Side-chain preferences of a minibinder against a bacterial helix-turn-helix protein

The site on this bacterial helix-turn-helix protein mixes nonpolar side chains with charged residues and exposed backbone, so a binder must displace water from the former without leaving polar groups unpaired. A 71-residue minibinder was mutated against it in steps, each made on the best design so far, called the template. Binding was never measured, and all structures and outcomes were computed predictions.

Target sequence: MPAKIEIDPYILDTLMRDLVGHDHRPSAYLVYLALVADAVNGRSTLSHAELAGRTGLSKRAVQDALRHLAGRGLVIVTRTHRTEPAVVEPRFPWRERRGTSAG

Starting binder: QAEEEDLGFDFGEFLRAIERDELPDEMSPRAQRGVARIARTFRSPDAGDIYIEAVRRMYELKVEERREREQ

This is the structural model for those sequences.
Amino acid sequence: MPAKIEIDPYILDTLMRDLVGHDHRPSAYLVYLALVADAVNGRSTLSHAELAGRTGLSKRAVQDALRHLAGRGLVIVTRTHRTEPAVVEPRFPWRERRGTSAG
Amino acid sequence: QAEEEDLGFDFGEFLRAIERDELPDEMSPRAQRGVARIARTFRSPDAGDIYIEAVRRMYELKVEERREREQ
């Protein structure tokens, strides 16, 4: 079968309305999409410059977007050394909310 | 007579226009071409198609929010 990317409809509807509508952060939403689309084995190594090119945003806007996404628990940014590219792991927190009532 | 090639689509300007409520109700052909150009940089055609759809949905949301404010 041909390779096919299926995206969680939550991302295209609920998350979009949350980040763009509620948070007023369309840049954060677009950066999240670029990261999800780039990820290999759940991780993306796009630099800020590459991410800016993929989204059409400035590098500062990308940095601000990543900070917002991390604050919302939508990405994990890991950097082993300041001179190395960060690794960004998109997260899907709505999948972890399956109605566990013990809480 | 302009010798300038396509100045390129500036997505930052596009987003700022959304924030200023200065965009038409439908995405312009220039904006559509600009988003398509970005989508072609993705690793797969499917990823690019998803990005195009997402931008369209975001655009429609912002237009609808503007219309609701104006009513």

The first step changed A to E at position 47 and I to M at position 50, in binder helix 3. A47 had grazed target I5 and A37, while I50 lay against target I5 and I7. The mutant was predicted to match the template in binding and was not kept. E47 met target I5 and M50 met I7 and A37, but binder F42 lost its contacts, perhaps offsetting any gain.

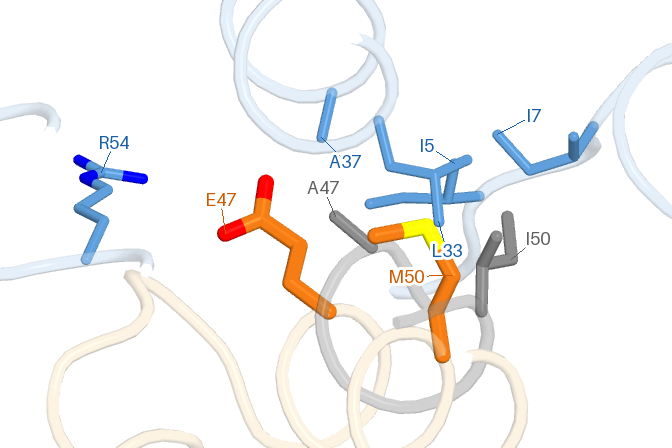
A to E at position 47 and I to M at position 50 near target I5, I7 and A37, with old side chains gray, new ones orange and target residues blue. The close-ups each come from a single predicted structure, whose polar contacts are dashed; the discussion ignores those that don't recur across predictions.

The second step changed E to A at position 65, where helix 3 had brushed target G21. This variant was predicted to bind less well and was discarded. A65 had no stable partner, though so marginal a contact hardly explained the loss.

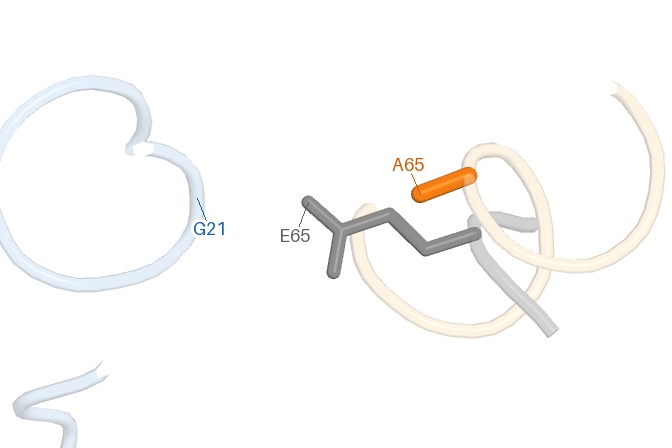
E to A at position 65, beside target G21.

The third step changed F to N at position 42, a loop residue touching target A34 and A37, and L to F at position 61, in helix 3 against target M16, R17 and V20. The modelled grip tightened, and this became the template. F61 additionally reached target G21, N42 met R54, and hydrogen bonds formed to target G53 and Y29. Either the broader ring or the altered loop could have been responsible.

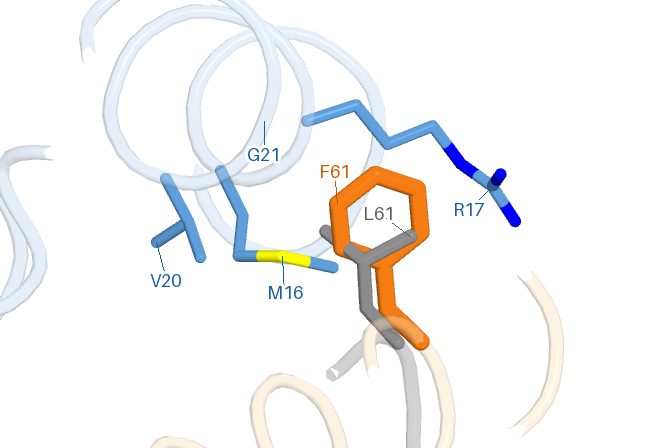
L to F at position 61, with target M16, R17, V20 and G21.

The fourth step changed L to A at position 15, in helix 1 against target P26, and A to V at position 54, in helix 3 against target Y29. Together they produced a large loss in predicted binding and were dropped. Both positions retained contacts, but hydrogen bonds to the backbone of target G53 and T55 disappeared. The branched valine may have displaced helix 3, or the alanine supported it poorly.

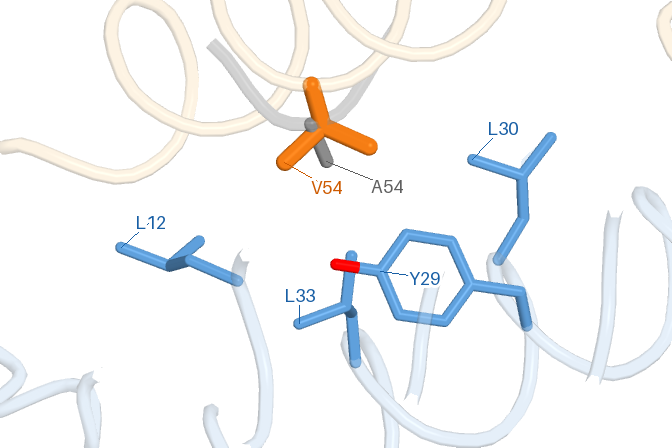
A to V at position 54, with target Y29 and L33.

The fifth step changed F to E at position 11, in helix 1 against target L30 and G56, and M to V at position 58, in helix 3 against target V20, P26, Y29 and L30. Computed affinity weakened, and the template stood. E11 made no lasting contact and V58 reached only target V20 and Y29, suggesting that both covered too little nonpolar surface.

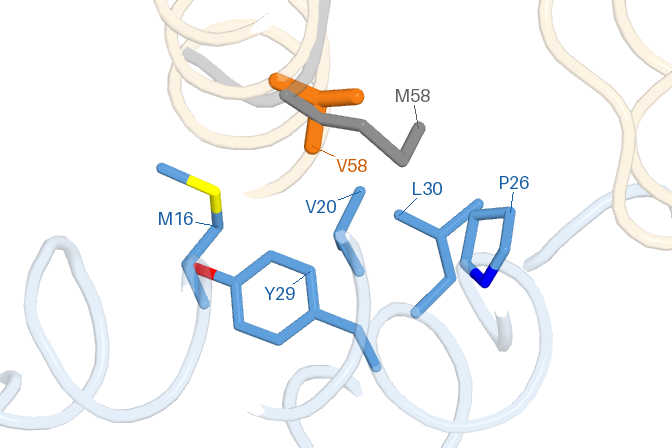
M to V at position 58, with target V20, P26, Y29 and L30.

The sixth step changed N to M at position 42, next to target R54, and F to Y at position 61, over target M16, R17, V20 and G21. Weaker binding was expected, so neither was kept. M42 moved to target A34 and A37, while Y61 kept the same partners. Burying a hydroxyl may have been costly, but its effect was not separable from that of the loop mutation.

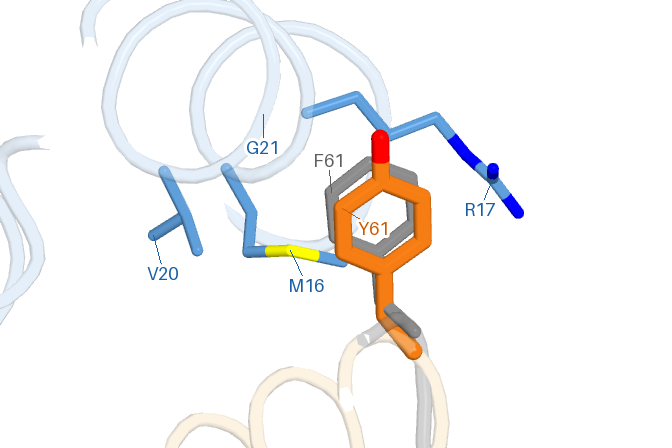
F to Y at position 61, with target M16, R17, V20 and G21.

The seventh step changed T to N at position 41, a helix 2 residue hydrogen-bonded to the backbone of target G53. The mutant was predicted to outperform the template and replaced it. N41 preserved the bond and also nestled against that glycine, whose exposed backbone plausibly suited a longer polar group.

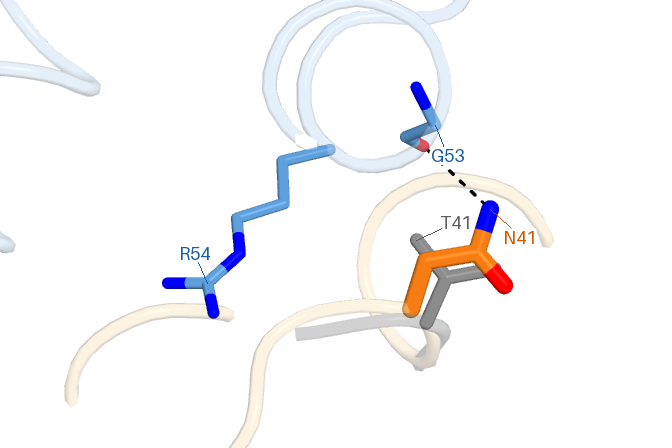
T to N at position 41, with target G53 and R54.

The eighth step changed I to E at position 38, in helix 2 against target T55 and G56, and N to K at position 41, the partner of target G53. This variant was predicted to bind far worse and was discarded. Both new residues only skimmed the target, and the bond from position 41 was gone. Charged groups may have preferred solvent to this close fit.

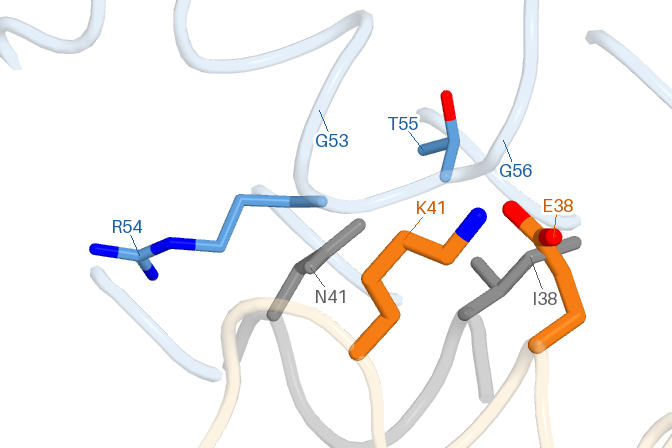
I to E at position 38 and N to K at position 41, with target G53 to G56.

The ninth step reverted N to T at position 41, on target G53, and changed F to Y at position 61, on target M16, R17, V20 and G21. The predicted grip loosened, and the template stood. T41 kept only its hydrogen bond, and Y61 lost target V20. Undoing the earlier gain could have sufficed, leaving the cost of tyrosine uncertain.

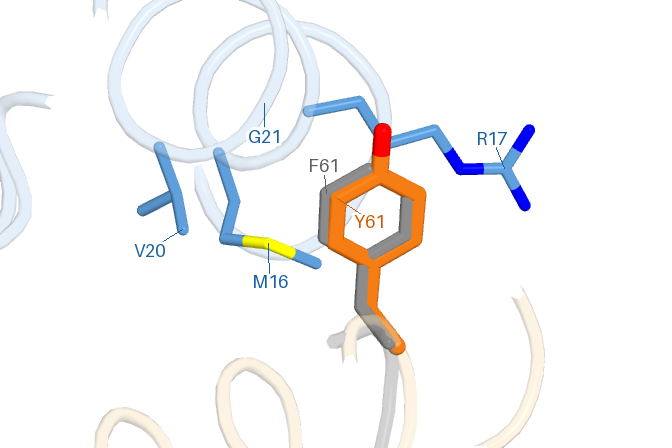
F to Y at position 61, beside target M16, R17, V20 and G21.

The tenth step changed R to F at position 57, where helix 3 rested on target L12. This produced a large loss in computed binding and was rejected. F57 still touched that leucine, but the backbone of binder A54 lost its hydrogen bond to target Y29. A rigid ring perhaps fitted poorly where a flexible, charged chain had lain.

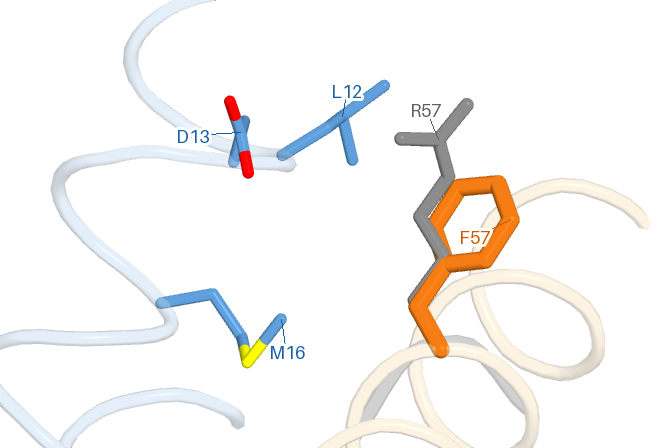
R to F at position 57, with target L12, D13 and M16.

The eleventh step changed I to V at position 18, in helix 1 against target P26, and I to L at position 50, against target I5, I7 and L33. Predicted affinity improved, and both entered the template. V18 stayed on the proline, while L50 exchanged target I5 for L12. A better fit of nonpolar shapes seemed likely, though neither mutation was tested alone.

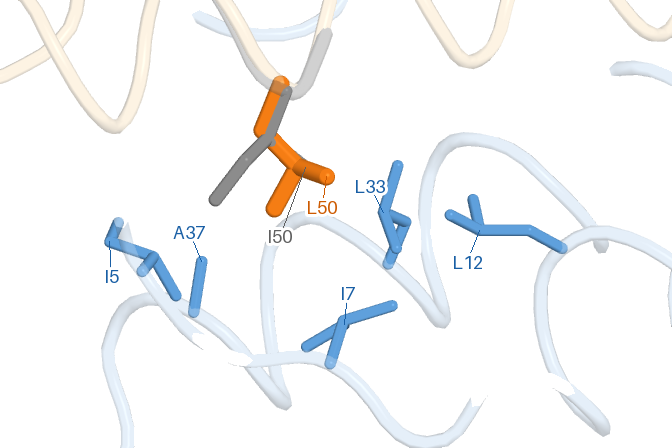
I to L at position 50, with target I5, I7, L12 and L33.

The twelfth step changed L to V at position 50, against target I7, L12 and L33, and Y to F at position 51, which touched target T55 and hydrogen-bonded to its backbone. Binding was expected to weaken, and the pair was dropped. V50 reached only target I5 and I7, possibly being too short, while F51 lost the bond but gained target L30.

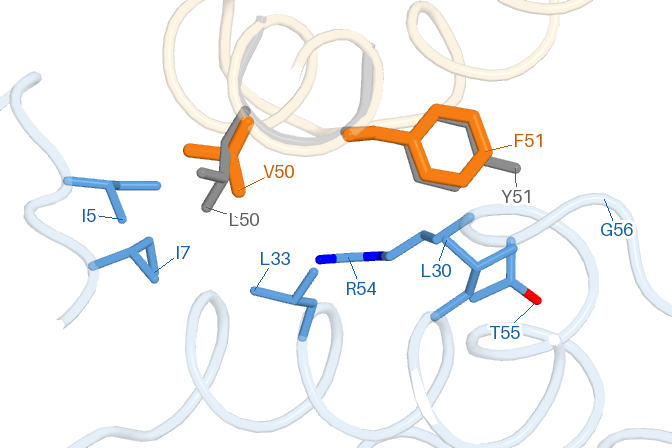
L to V at position 50 and Y to F at position 51, with target I5, I7, L30 and T55.

The thirteenth step changed R to G at position 43, a loop residue salt-bridged to target D38, and Y to F at position 51, on target T55. The mutant was predicted to equal the template, which was retained. G43 lost contact, and F51 again traded its bond for target L30. Neither polar interaction appeared essential, although opposing effects could have cancelled.

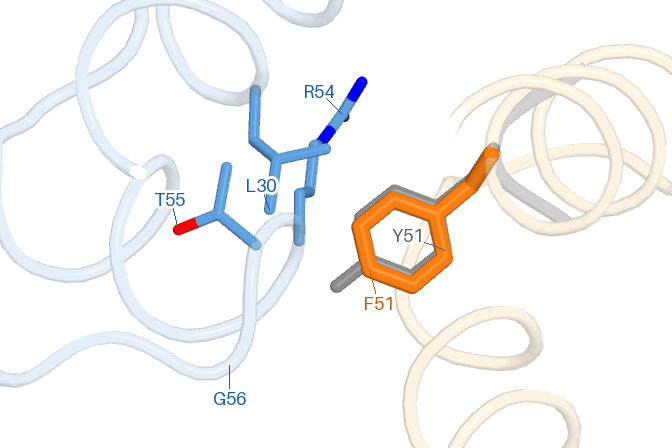
Y to F at position 51, with target L30 and T55.

The fourteenth step changed I to H at position 38, against target T55 and G56, and D to T at position 46, in helix 3 against target K4 and I5. This variant was expected to bind much worse and was discarded. H38 made only glancing contacts, T46 lost target K4, and binder A54 left target Y29. As in the eighth step, a polar replacement for isoleucine was suspect, though removing an acid near lysine might also have mattered.

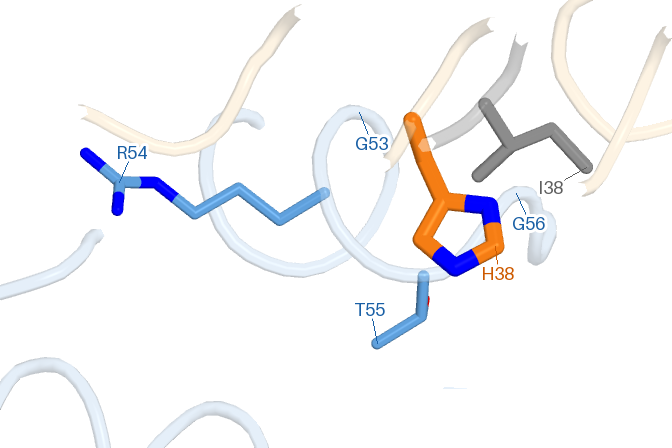
I to H at position 38, with target G53 to G56.

The fifteenth step changed only Y to F at position 51, removing the hydroxyl near target T55. The modelled grip was neither tighter nor looser, and tyrosine stayed. F51 touched target L30 and T55, perhaps compensating for the missing bond. This implicated valine in the twelfth step's loss, though probably not through target L12 alone, since binder L50 lost that contact here too.

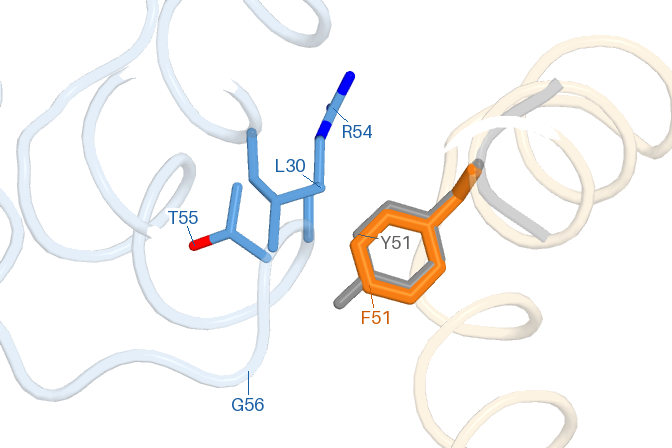
Y to F at position 51, beside target L30 and T55.

The sixteenth step changed E to Q at position 70, a helix 3 residue with no regular target partner. It produced no net change in predicted binding and was not adopted. Q70 likewise lay outside the interface, which presumably made its charge unimportant.

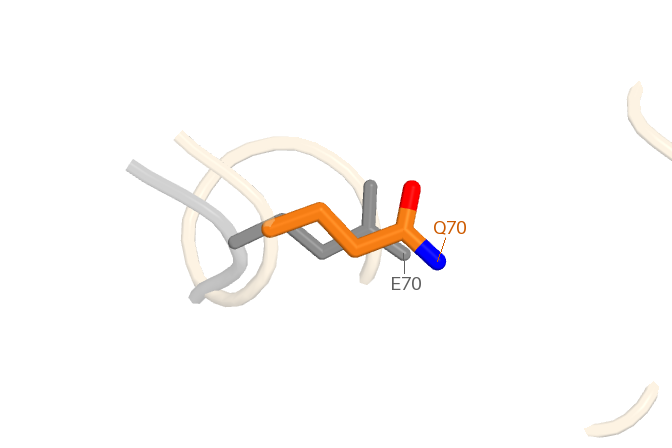
E to Q at position 70, with no target residue near enough to draw.

The seventeenth step changed D to N at position 46, against target K4 and I5, and A to F at position 54, against target Y29. Computed affinity fell sharply, and both were rejected. The binder could not be placed reliably, so its contacts were unknown. Crowding at position 54 would fit the earlier valine result, but neither mutation was isolated.

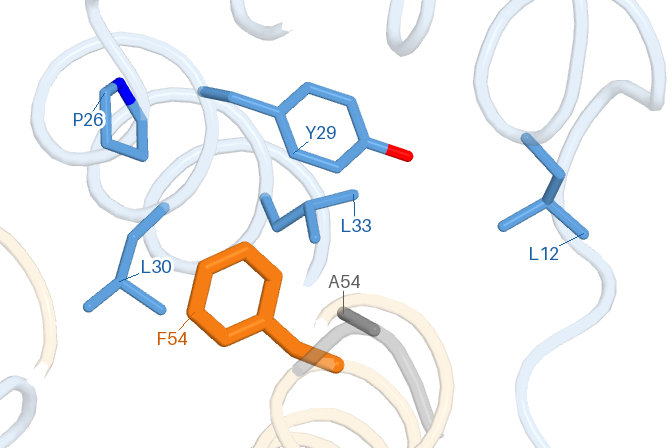
A to F at position 54, with target Y29, L30 and L33.

The eighteenth step changed only R to G at position 43, which paired with target D38 but also lay near target R54. Binding was expected to be neither stronger nor weaker, and arginine stayed. G43 made no stable contact, while the backbone of binder N42 hydrogen-bonded to target R54. That bond and relief of charge repulsion may have balanced the lost salt bridge.

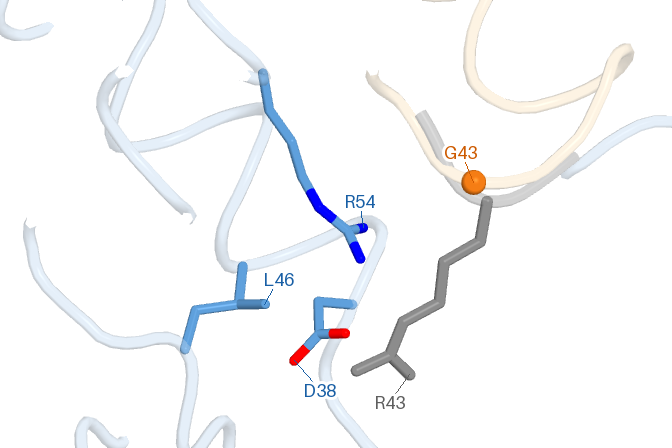
R to G at position 43, with target D38 and R54.

The best design was the template from the eleventh step, predicted to bind far better than the start. It carried V18, N41, N42, L50 and F61.

Final binder: QAEEEDLGFDFGEFLRAVERDELPDEMSPRAQRGVARIARNNRSPDAGDLYIEAVRRMYEFKVEERREREQ

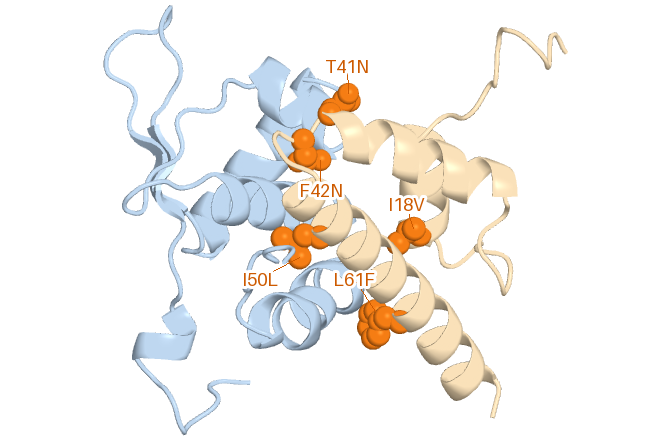
The final complex, with the target pale blue, the binder pale orange and the mutated side chains as orange spheres.

The predictions favored a largely nonpolar face on binder helix 3, with leucine at 50, a small residue at 54 against target Y29, methionine at 58 and phenylalanine at 61, supported by F11 and L15 in helix 1. Along target G53 to G56, they favored isoleucine at binder position 38 and asparagine at 41 and 42. Position 51 accepted either tyrosine or phenylalanine, and the charges at 43 and 70 appeared dispensable. They argued against phenylalanine in place of R57 and, less certainly because the mutations came in pairs, against bulk at 54, polar residues at 11 or 38, and shorter side chains at 15, 50 or 58.